# A nanobody against a Bacillales head decoration protein

The starting design is a nanobody that sits on its target, a head decoration protein from Bacillales, with all three CDR loops engaged. Every structure and binding outcome here comes from computation rather than experiment.

Target sequence: MNLNTRKDTVVSGKEILRDSVGLKTVTVTLDYTAFTAGIIPAGTSLIFDTTTKKTRPFDKTKDAASNEQVSLLFRDIRIDTNDVQAVGLVGGYVKESKCPAILPEFKAKAKMLDIR

Starting nanobody: EVQLVESGGGLVQPGGSLRLSCAASGFTFSLYLMSWVRQAPGKGLEWIGRIDRGTEADYNPSLKSLVTISRDNSKNTLYLQMNSLRAEDTATYYCARVGAYFGFDPEDAILSIDYWGQGTTVTVSS

A model of the two together, with the target as the first chain:
Amino acid sequence: MNLNTRKDTVVSGKEILRDSVGLKTVTVTLDYTAFTAGIIPAGTSLIFDTTTKKTRPFDKTKDAASNEQVSLLFRDIRIDTNDVQAVGLVGGYVKESKCPAILPEFKAKAKMLDIR
Amino acid sequence: EVQLVESGGGLVQPGGSLRLSCAASGFTFSLYLMSWVRQAPGKGLEWIGRIDRGTEADYNPSLKSLVTISRDNSKNTLYLQMNSLRAEDTATYYCARVGAYFGFDPEDAILSIDYWGQGTTVTVSS
């Protein structure tokens, strides 16, 4: 039987974990205005924005001196015209090759993530 | 077919101001983050900034005092206002659509761009 892959509202991406041991997560509210509409891939670098009280993509030019919570998006998630609650990975063992580019500045802030 | 068409380039004196426009078609403009990038003769691409789906923009720190990005979603148009222009601002200026946003530095911001306009040339002659 050839089951056609269903086109879901949220497309599950590739696993970004090397190991499930030491996994730590937080719930984040993604600010829809900070993303092009569509699928945000797992492993996207995120940061809490104190002005909006929501989570947006990490930006080296704005965030180099910030002490706000950083995280990696845990699963692919669709965002359209409304904010979305999602899971942010804050601790654990990450397979960098499965993530969008992760800057050294993000890695320096993500002290509980082993990104290799 | 996605199209980004820049206009408003030309010759300007040092200290002058210029407003570039980018007419977008072939996609739902209001759903996309948009960006401006420039390339001086013989140099690499330099990210200028990015605007969210509304009014908030982030800028290359080295250019922040010189530029303002805005958009009019009802007219499918992106704008770049440049003030106090200098000879080093001579470049081709590109309108760009952000397909996936990774954030952070100018080189990585450029990697998020999935469509580029043809560019408009600005010459600042001292």
């Amino acid at each position: 039987m050839n089951l056609n892959t269903r086109k879901d509202t949220v497309v599950s991406g590739k696993e970004i974990l090397r190991d499930s041991v030491g996994l730590k997560t937080v719930t984040v509210t993604l600010d829809y205005t900070a993303f092009t509409a569509g699928i945000i891939p797992a492993g996207t670098s995120l940061i809490f924005d104190t002005t909006t009280k929501k989570t947006r993509p990490f930006d080296k030019t704005k965030d180099a001196a910030s002490n706000e919570q950083v995280s990696l998006l845990f699963r692919d998630i669709r965002i359209d015209t409304n904010d979305v609650q999602a899971v942010g990975l804050v601790g654990g063992y990450v397979k960098e090759s499965k993530c969008p580019a992760i800057l050294p500045e993000f890695k320096a802030k993500a002290k509980m993530l082993d990104i290799r | 077919e996605v199209q980004l068409v820049e206009s408003g380039g030309g010759l300007v004196q040092p200290g002058g101001s210029l407003r570039l426009s980018c007419a977008a078609s072939g996609f739902t403009f209001s759903l996309y983050l948009m960006s401006w990038v420039r390339q001086a003769p013989g140099k690499g691409l330099e990210w200028i900034g990015r605007i969210d789906r509304g009014t908030e923009a982030d800028y290359n720190p080295s250019l922040k005092s010189l530029v303002t990005i805005s958009r009019d979603n009802s007219k499918n148009t992106l704008y770049l206002q440049m003030n106090s222009l200098r000879a080093e601002d001579t470049a081709t200026y590109y309108c760009a659509r952000v397909g996936a946003y990774f954030g952070f530095d100018p080189e990585d911001a450029i990697l998020s761009i999935d469509y580029w306009g043809q560019g408009t040339t600005v010459t600042v002659s001292s």

Numbering is sequential along each chain and follows no antibody scheme. In CDR1, Leu31, Tyr32 and Leu33 lie along the target stretch from Ala34 to Ala37. In CDR2, Arg53 hydrogen-bonds to the target backbone, while Arg50 and Asp58 form salt bridges with target Asp59 and Lys62, respectively. Asp58 also lies near the like charge of that Asp59. From CDR3, Tyr101, Phe102 and Asp105 rest on target Pro57, Pro100 and Leu103.

## CDR3 and its CDR1 neighbours

Trial 1 is Gly103Val + Phe104Tyr, and with it the binder is expected to bind more tightly. Valine gives position 103 a hydrophobic side chain to set against target Leu103. Where Phe104 only grazed the surface, tyrosine settles along target Pro57, Phe58 and Asp59 and makes a main-chain hydrogen bond with Lys60. Binder Phe102 also moves from target Pro100 to Pro57. The loop seems better seated, though neither replacement can be credited alone. This becomes the incumbent, the design on which subsequent trials build.

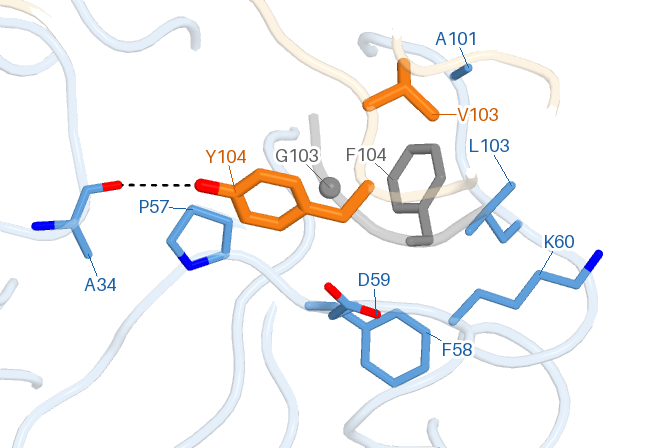
Gly103Val + Phe104Tyr near target Pro57, Phe58 and Leu103, with old side chains gray, new ones orange and target residues blue. Each close-up shows one of several predicted models, with close polar atoms joined by dashes; the discussion ignores those that don't recur across predictions.

Trial 2, Tyr32Asn + Val98Ala + Asp105Thr, gives a far weaker predicted hit than the incumbent. The variant cannot be placed reliably, so only the old contacts can guide us. Binder Tyr32 leaned on target Thr36, the Val98 backbone bonded to it, and Asp105 paired with target Lys60. Losing the ring and the charge could both matter.

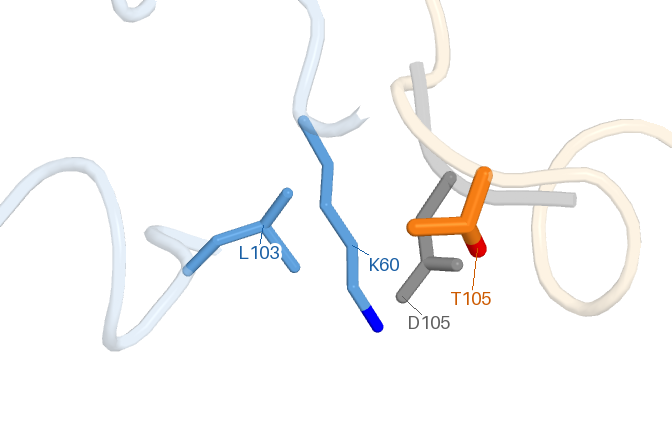
Asp105Thr beside target Lys60 and Leu103.

In trial 3, the Leu33Asn + Ala100Pro + Ile110Leu variant seems, as modelled, to bind much less strongly than the incumbent. Again no trustworthy pose emerges. Of the three binder residues, only Leu33 had substantial contacts, covering target Ala34 and Phe35. A polar amide may suit that patch poorly, and proline may distort CDR3.

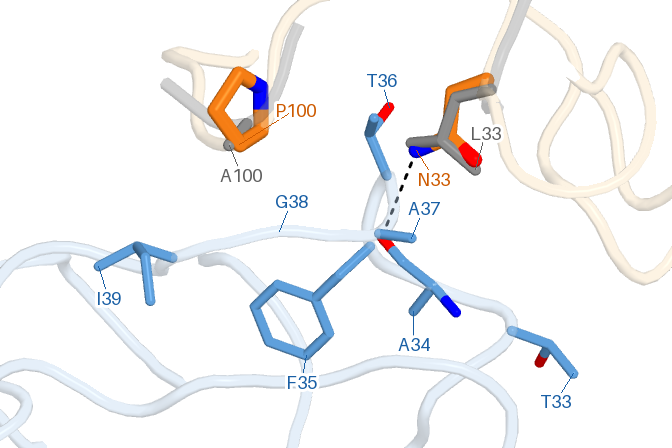
Leu33Asn + Ala100Pro along target Thr33 to Ile39.

With Tyr32His + Tyr104Met, trial 4, the binder is expected to bind far less tightly. Its placement is uncertain, but the replacements remove the rings that lay on target Thr36 and on Pro57 to Asp59, perhaps loosening two loops at once.

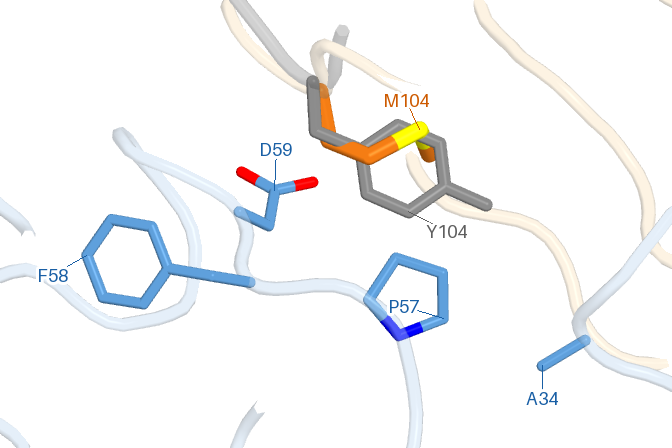
Tyr104Met near target Pro57, Phe58 and Asp59.

## Around target Asp80 and Asp59

Trial 5, Leu31Arg + Asp58Tyr + Val98Asn, gives a far stronger predicted hit than the incumbent. Arg31 keeps the main-chain bond to target Ala37 and adds a salt bridge with target Asp80. Tyr58 gives up the salt bridge to target Lys62, but removes a negative charge beside target Asp59 and rests against both. Asn98 preserves the backbone bond to target Thr36.

Elsewhere, binder Arg53 and Glu56 gain salt bridges to target Asp80 and Lys62, respectively, and binder Asp52 meets target Thr33. Better charge matching is the likely explanation, although the individual contributions cannot be separated. All three replacements join the incumbent.

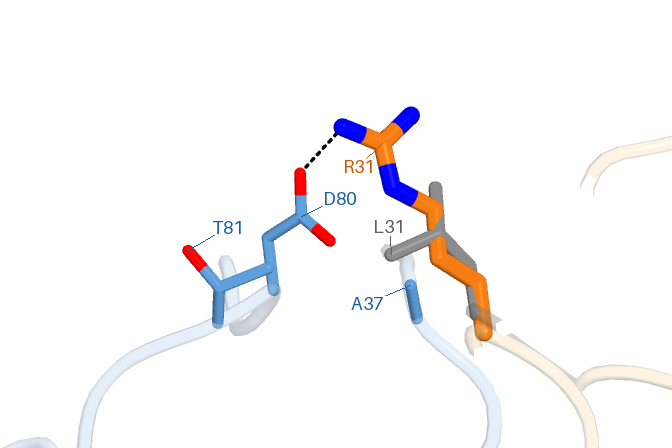
Leu31Arg beside target Ala37, Asp80 and Thr81.

## The surface around target Phe35 and Pro57

In trial 6, Leu33Tyr + Ala100Met + Pro106Thr appears in the prediction to bind much less strongly than the incumbent. Tyr33 bonds to the backbone of target Ala34, and Met100 reaches target Ile39 and Pro41. However, Thr106 gives up proline's contacts with target Lys60 and Thr61, the pose shifts, and binder Tyr32, Asp52 and Arg53 each lose an interaction. The added bulk may push the nanobody out of register.

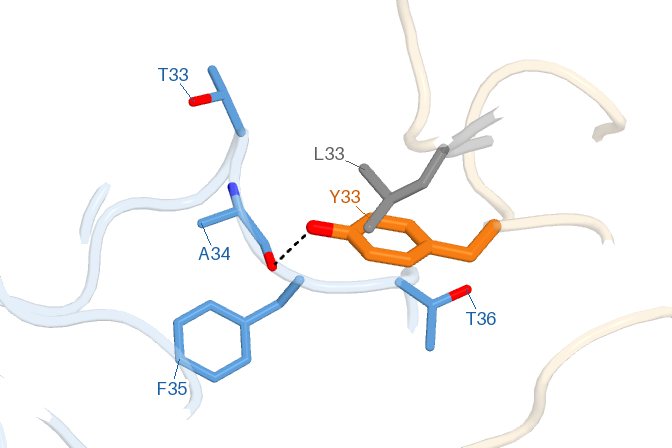
Leu33Tyr against target Thr33 to Thr36.

With Arg31Leu + Phe102Gly + Tyr104Phe, trial 7, the binder is expected to bind less tightly. In the incumbent, Phe102 nestles among target Phe35, Ile40, Pro41 and Pro57, a hydrophobic pocket that glycine cannot fill. Both salt bridges to target Asp80 also disappear. Phe104 retains tyrosine's packing and main-chain bond, which points toward the other two replacements.

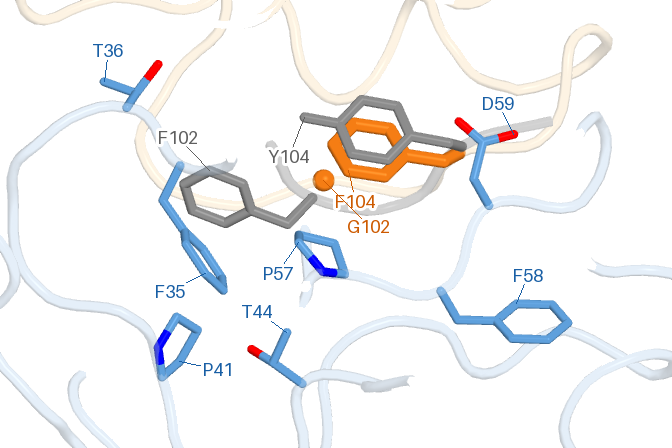
Phe102Gly + Tyr104Phe near target Phe35, Pro41 and Pro57.

Trial 8, Phe102Asn + Tyr104Leu, is a far weaker computed hit than the incumbent. Asn102 makes no lasting contact with the pocket. Leu104 still lies along target Pro57 to Asp59, but loses the main-chain bond to target Lys60, from which binder Pro106 also separates. Since trial 7 vacates the same pocket at less cost, a ring at 104 may help position this backbone.

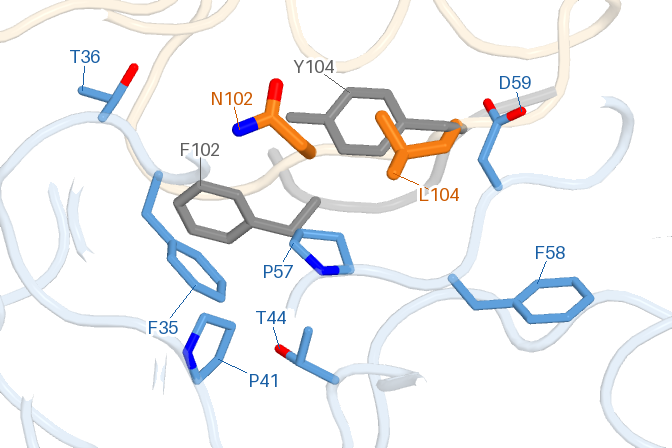
Phe102Asn + Tyr104Leu near target Phe35, Pro57 and Asp59.

In trial 9, the Leu33Ile + Glu56Pro + Phe102Leu variant seems, as modelled, to bind less strongly than the incumbent. Leu102 reaches target Phe35 and Pro57 but misses Ile40 and Pro41. Ile33 loses target Ala34, Pro56 cannot pair with target Lys62, and binder Arg53 loses its salt bridge. New contacts from binder Tyr101 to target Pro100 and Ala101 apparently do not compensate.

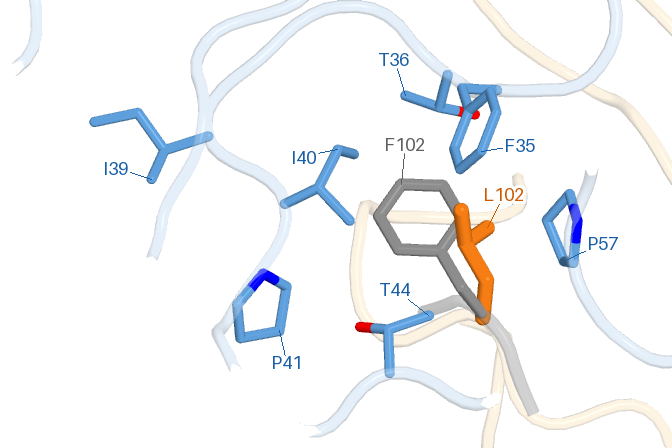
Phe102Leu among target Phe35, Ile40, Pro41 and Pro57.

## CDR1 and binder Arg50

With Arg31Tyr + Tyr32Ser + Arg50Glu, trial 10, the binder is expected to bind far less tightly. There is no dependable pose to inspect. The two arginines had paired with target Asp80 and Asp59, however, and a glutamate facing Asp59 would plausibly turn attraction into repulsion.

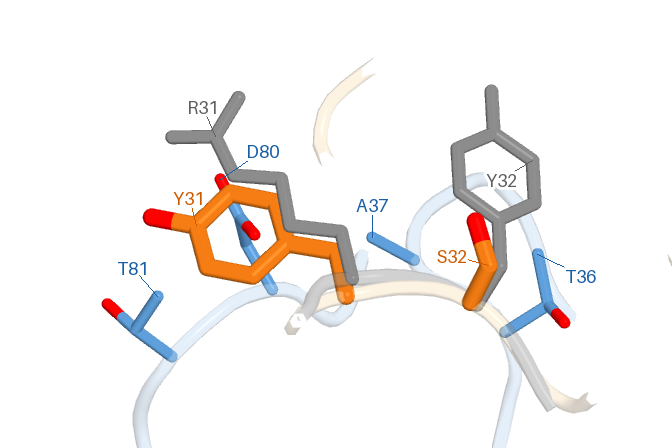
Arg31Tyr + Tyr32Ser, laid onto the incumbent's pose, near target Thr36, Ala37 and Asp80.

## The aromatic residues of CDR3

Trial 11, Tyr59Arg + Phe102Leu + Tyr104Glu, gives a far weaker predicted hit than the incumbent. Glu104 brings a carboxylate beside target Asp59 and loses the bond to Lys60, while Leu102 holds only target Pro57. The nanobody shifts, and its Arg50 and Arg53 lose their salt bridges. Binder position 59 has little contact before or after, so repulsion and poorer packing are the likelier causes.

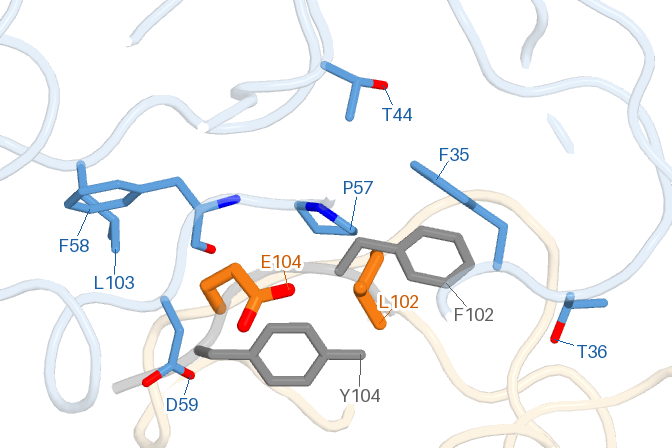
Phe102Leu + Tyr104Glu near target Phe35, Pro57 and Asp59.

In trial 12, Asn98Ser + Phe102Trp appears in the prediction to bind much less strongly than the incumbent. Ser98 keeps the backbone bond to target Thr36, but Trp102 leaves the pocket for target Ala101, suggesting that the indole is too large. Binder Arg31 and Pro106 also lose packing against target Asp80 and Lys60.

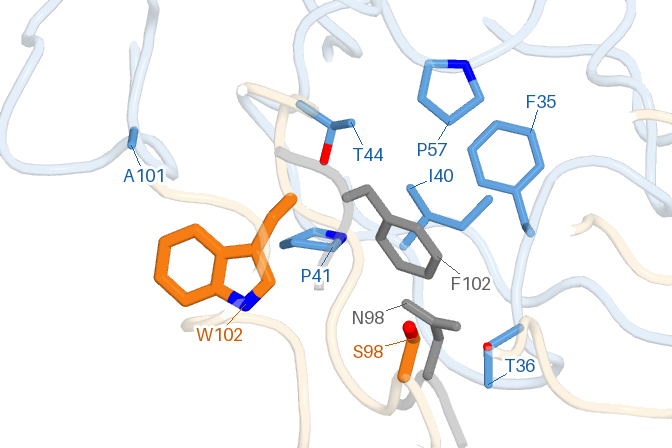
Asn98Ser + Phe102Trp with target Phe35, Thr36, Pro57 and Ala101.

With Arg31Leu + Leu33Phe + Phe102Tyr, trial 13, the binder is expected to bind far less tightly. Tyr102 bonds to the backbone of target Thr36 but loses Ile40 and Pro41, as though its hydroxyl drew the ring aside. Phe33 keeps leucine's contacts. The salt bridges from binder positions 31 and 50 vanish too, so the tyrosine cannot take all the blame.

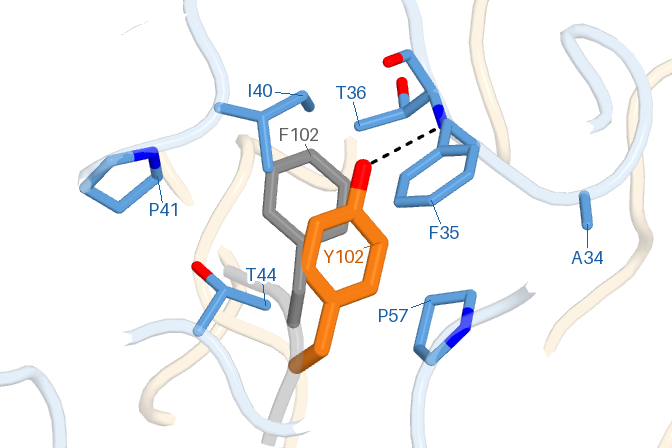
Phe102Tyr among target Phe35, Thr36, Ile40 and Pro57.

## CDR1 and CDR2 along target Thr33 to Thr36

Trial 14, Tyr32Asn + Leu33Tyr + Tyr59Asn, is a far weaker computed hit than the incumbent, and its position on the target is unresolved. It removes the ring that rested on target Thr36 and enlarges the side chain over Ala34 and Phe35. Both replacements have appeared in earlier setbacks, though never alone.

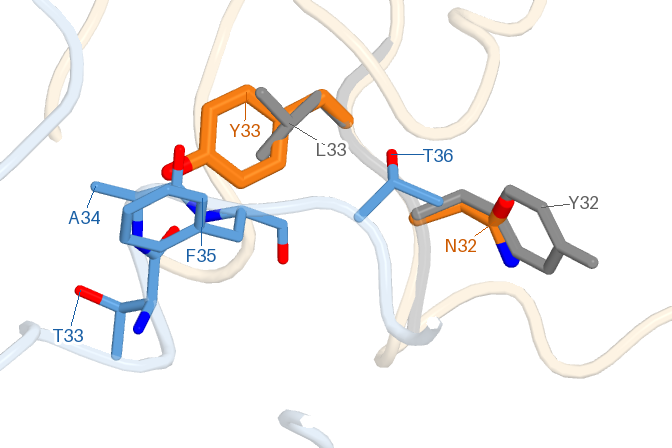
Tyr32Asn + Leu33Tyr, laid onto the incumbent's pose, beside target Thr33 to Thr36.

In trial 15, the Asp52Ile + Tyr58His variant seems, as modelled, to bind much less strongly than the incumbent. Ile52 keeps target Thr33 and adds Ala34, while His58 trades packing on target Asp59 for a hydrogen bond. Binder Glu56 now approaches the like charge of target Asp49, and binder Arg31 loses packing on target Asp80. These modest changes do not explain so large a drop.

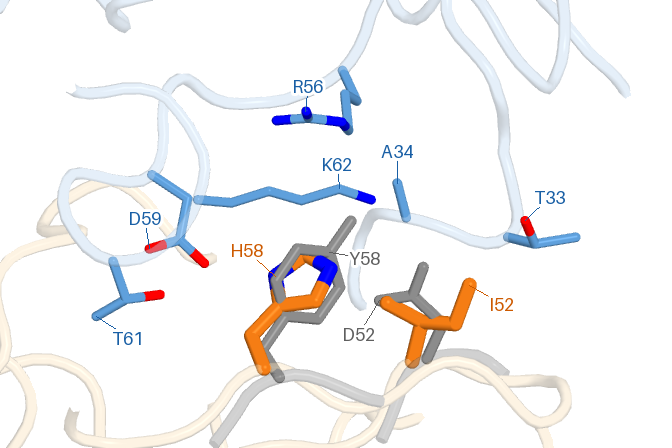
Asp52Ile + Tyr58His near target Thr33, Ala34, Asp59 and Lys62.

## The whole interface

The best design is the incumbent from trial 5, carrying Leu31Arg + Asp58Tyr + Val98Asn + Gly103Val + Phe104Tyr. It is predicted to bind far more tightly than the start, with a confidently modelled interface.

Final nanobody: EVQLVESGGGLVQPGGSLRLSCAASGFTFSRYLMSWVRQAPGKGLEWIGRIDRGTEAYYNPSLKSLVTISRDNSKNTLYLQMNSLRAEDTATYYCARNGAYFVYDPEDAILSIDYWGQGTTVTVSS

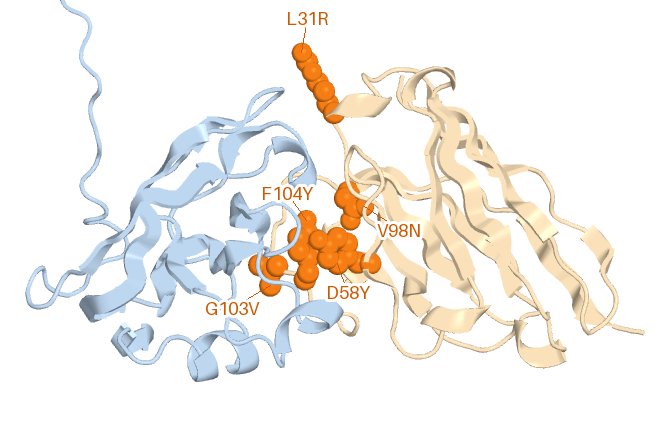
The final complex, with the target pale blue, the binder pale orange and side chains that differ from the start as orange spheres.

The predictions favor a hydrophobic anchor supported by matched charges, though every preference is inferred from replacements made in groups. Binder position 102 does best as phenylalanine, in the pocket formed by target Phe35, Ile40, Pro41 and Pro57. Beside it, the favored design has valine at 103 against target Leu103 and an aromatic ring at 104, whose backbone bonds to target Lys60. Binder Tyr32 and Leu33 cover target Ala34 to Thr36, while position 98 contributes through its backbone.

Around these, the predictions favor binder arginines at 31, 50 and 53 facing target Asp80 and Asp59, acids at 56 and 105 facing the target's lysines, and a neutral tyrosine at 58. They disfavor acids near target Asp59, smaller, larger or more polar residues at binder 102, polar or aromatic residues at 33, and loss of the tyrosine at 32. An extra contact is unlikely to pay if it disturbs this arrangement.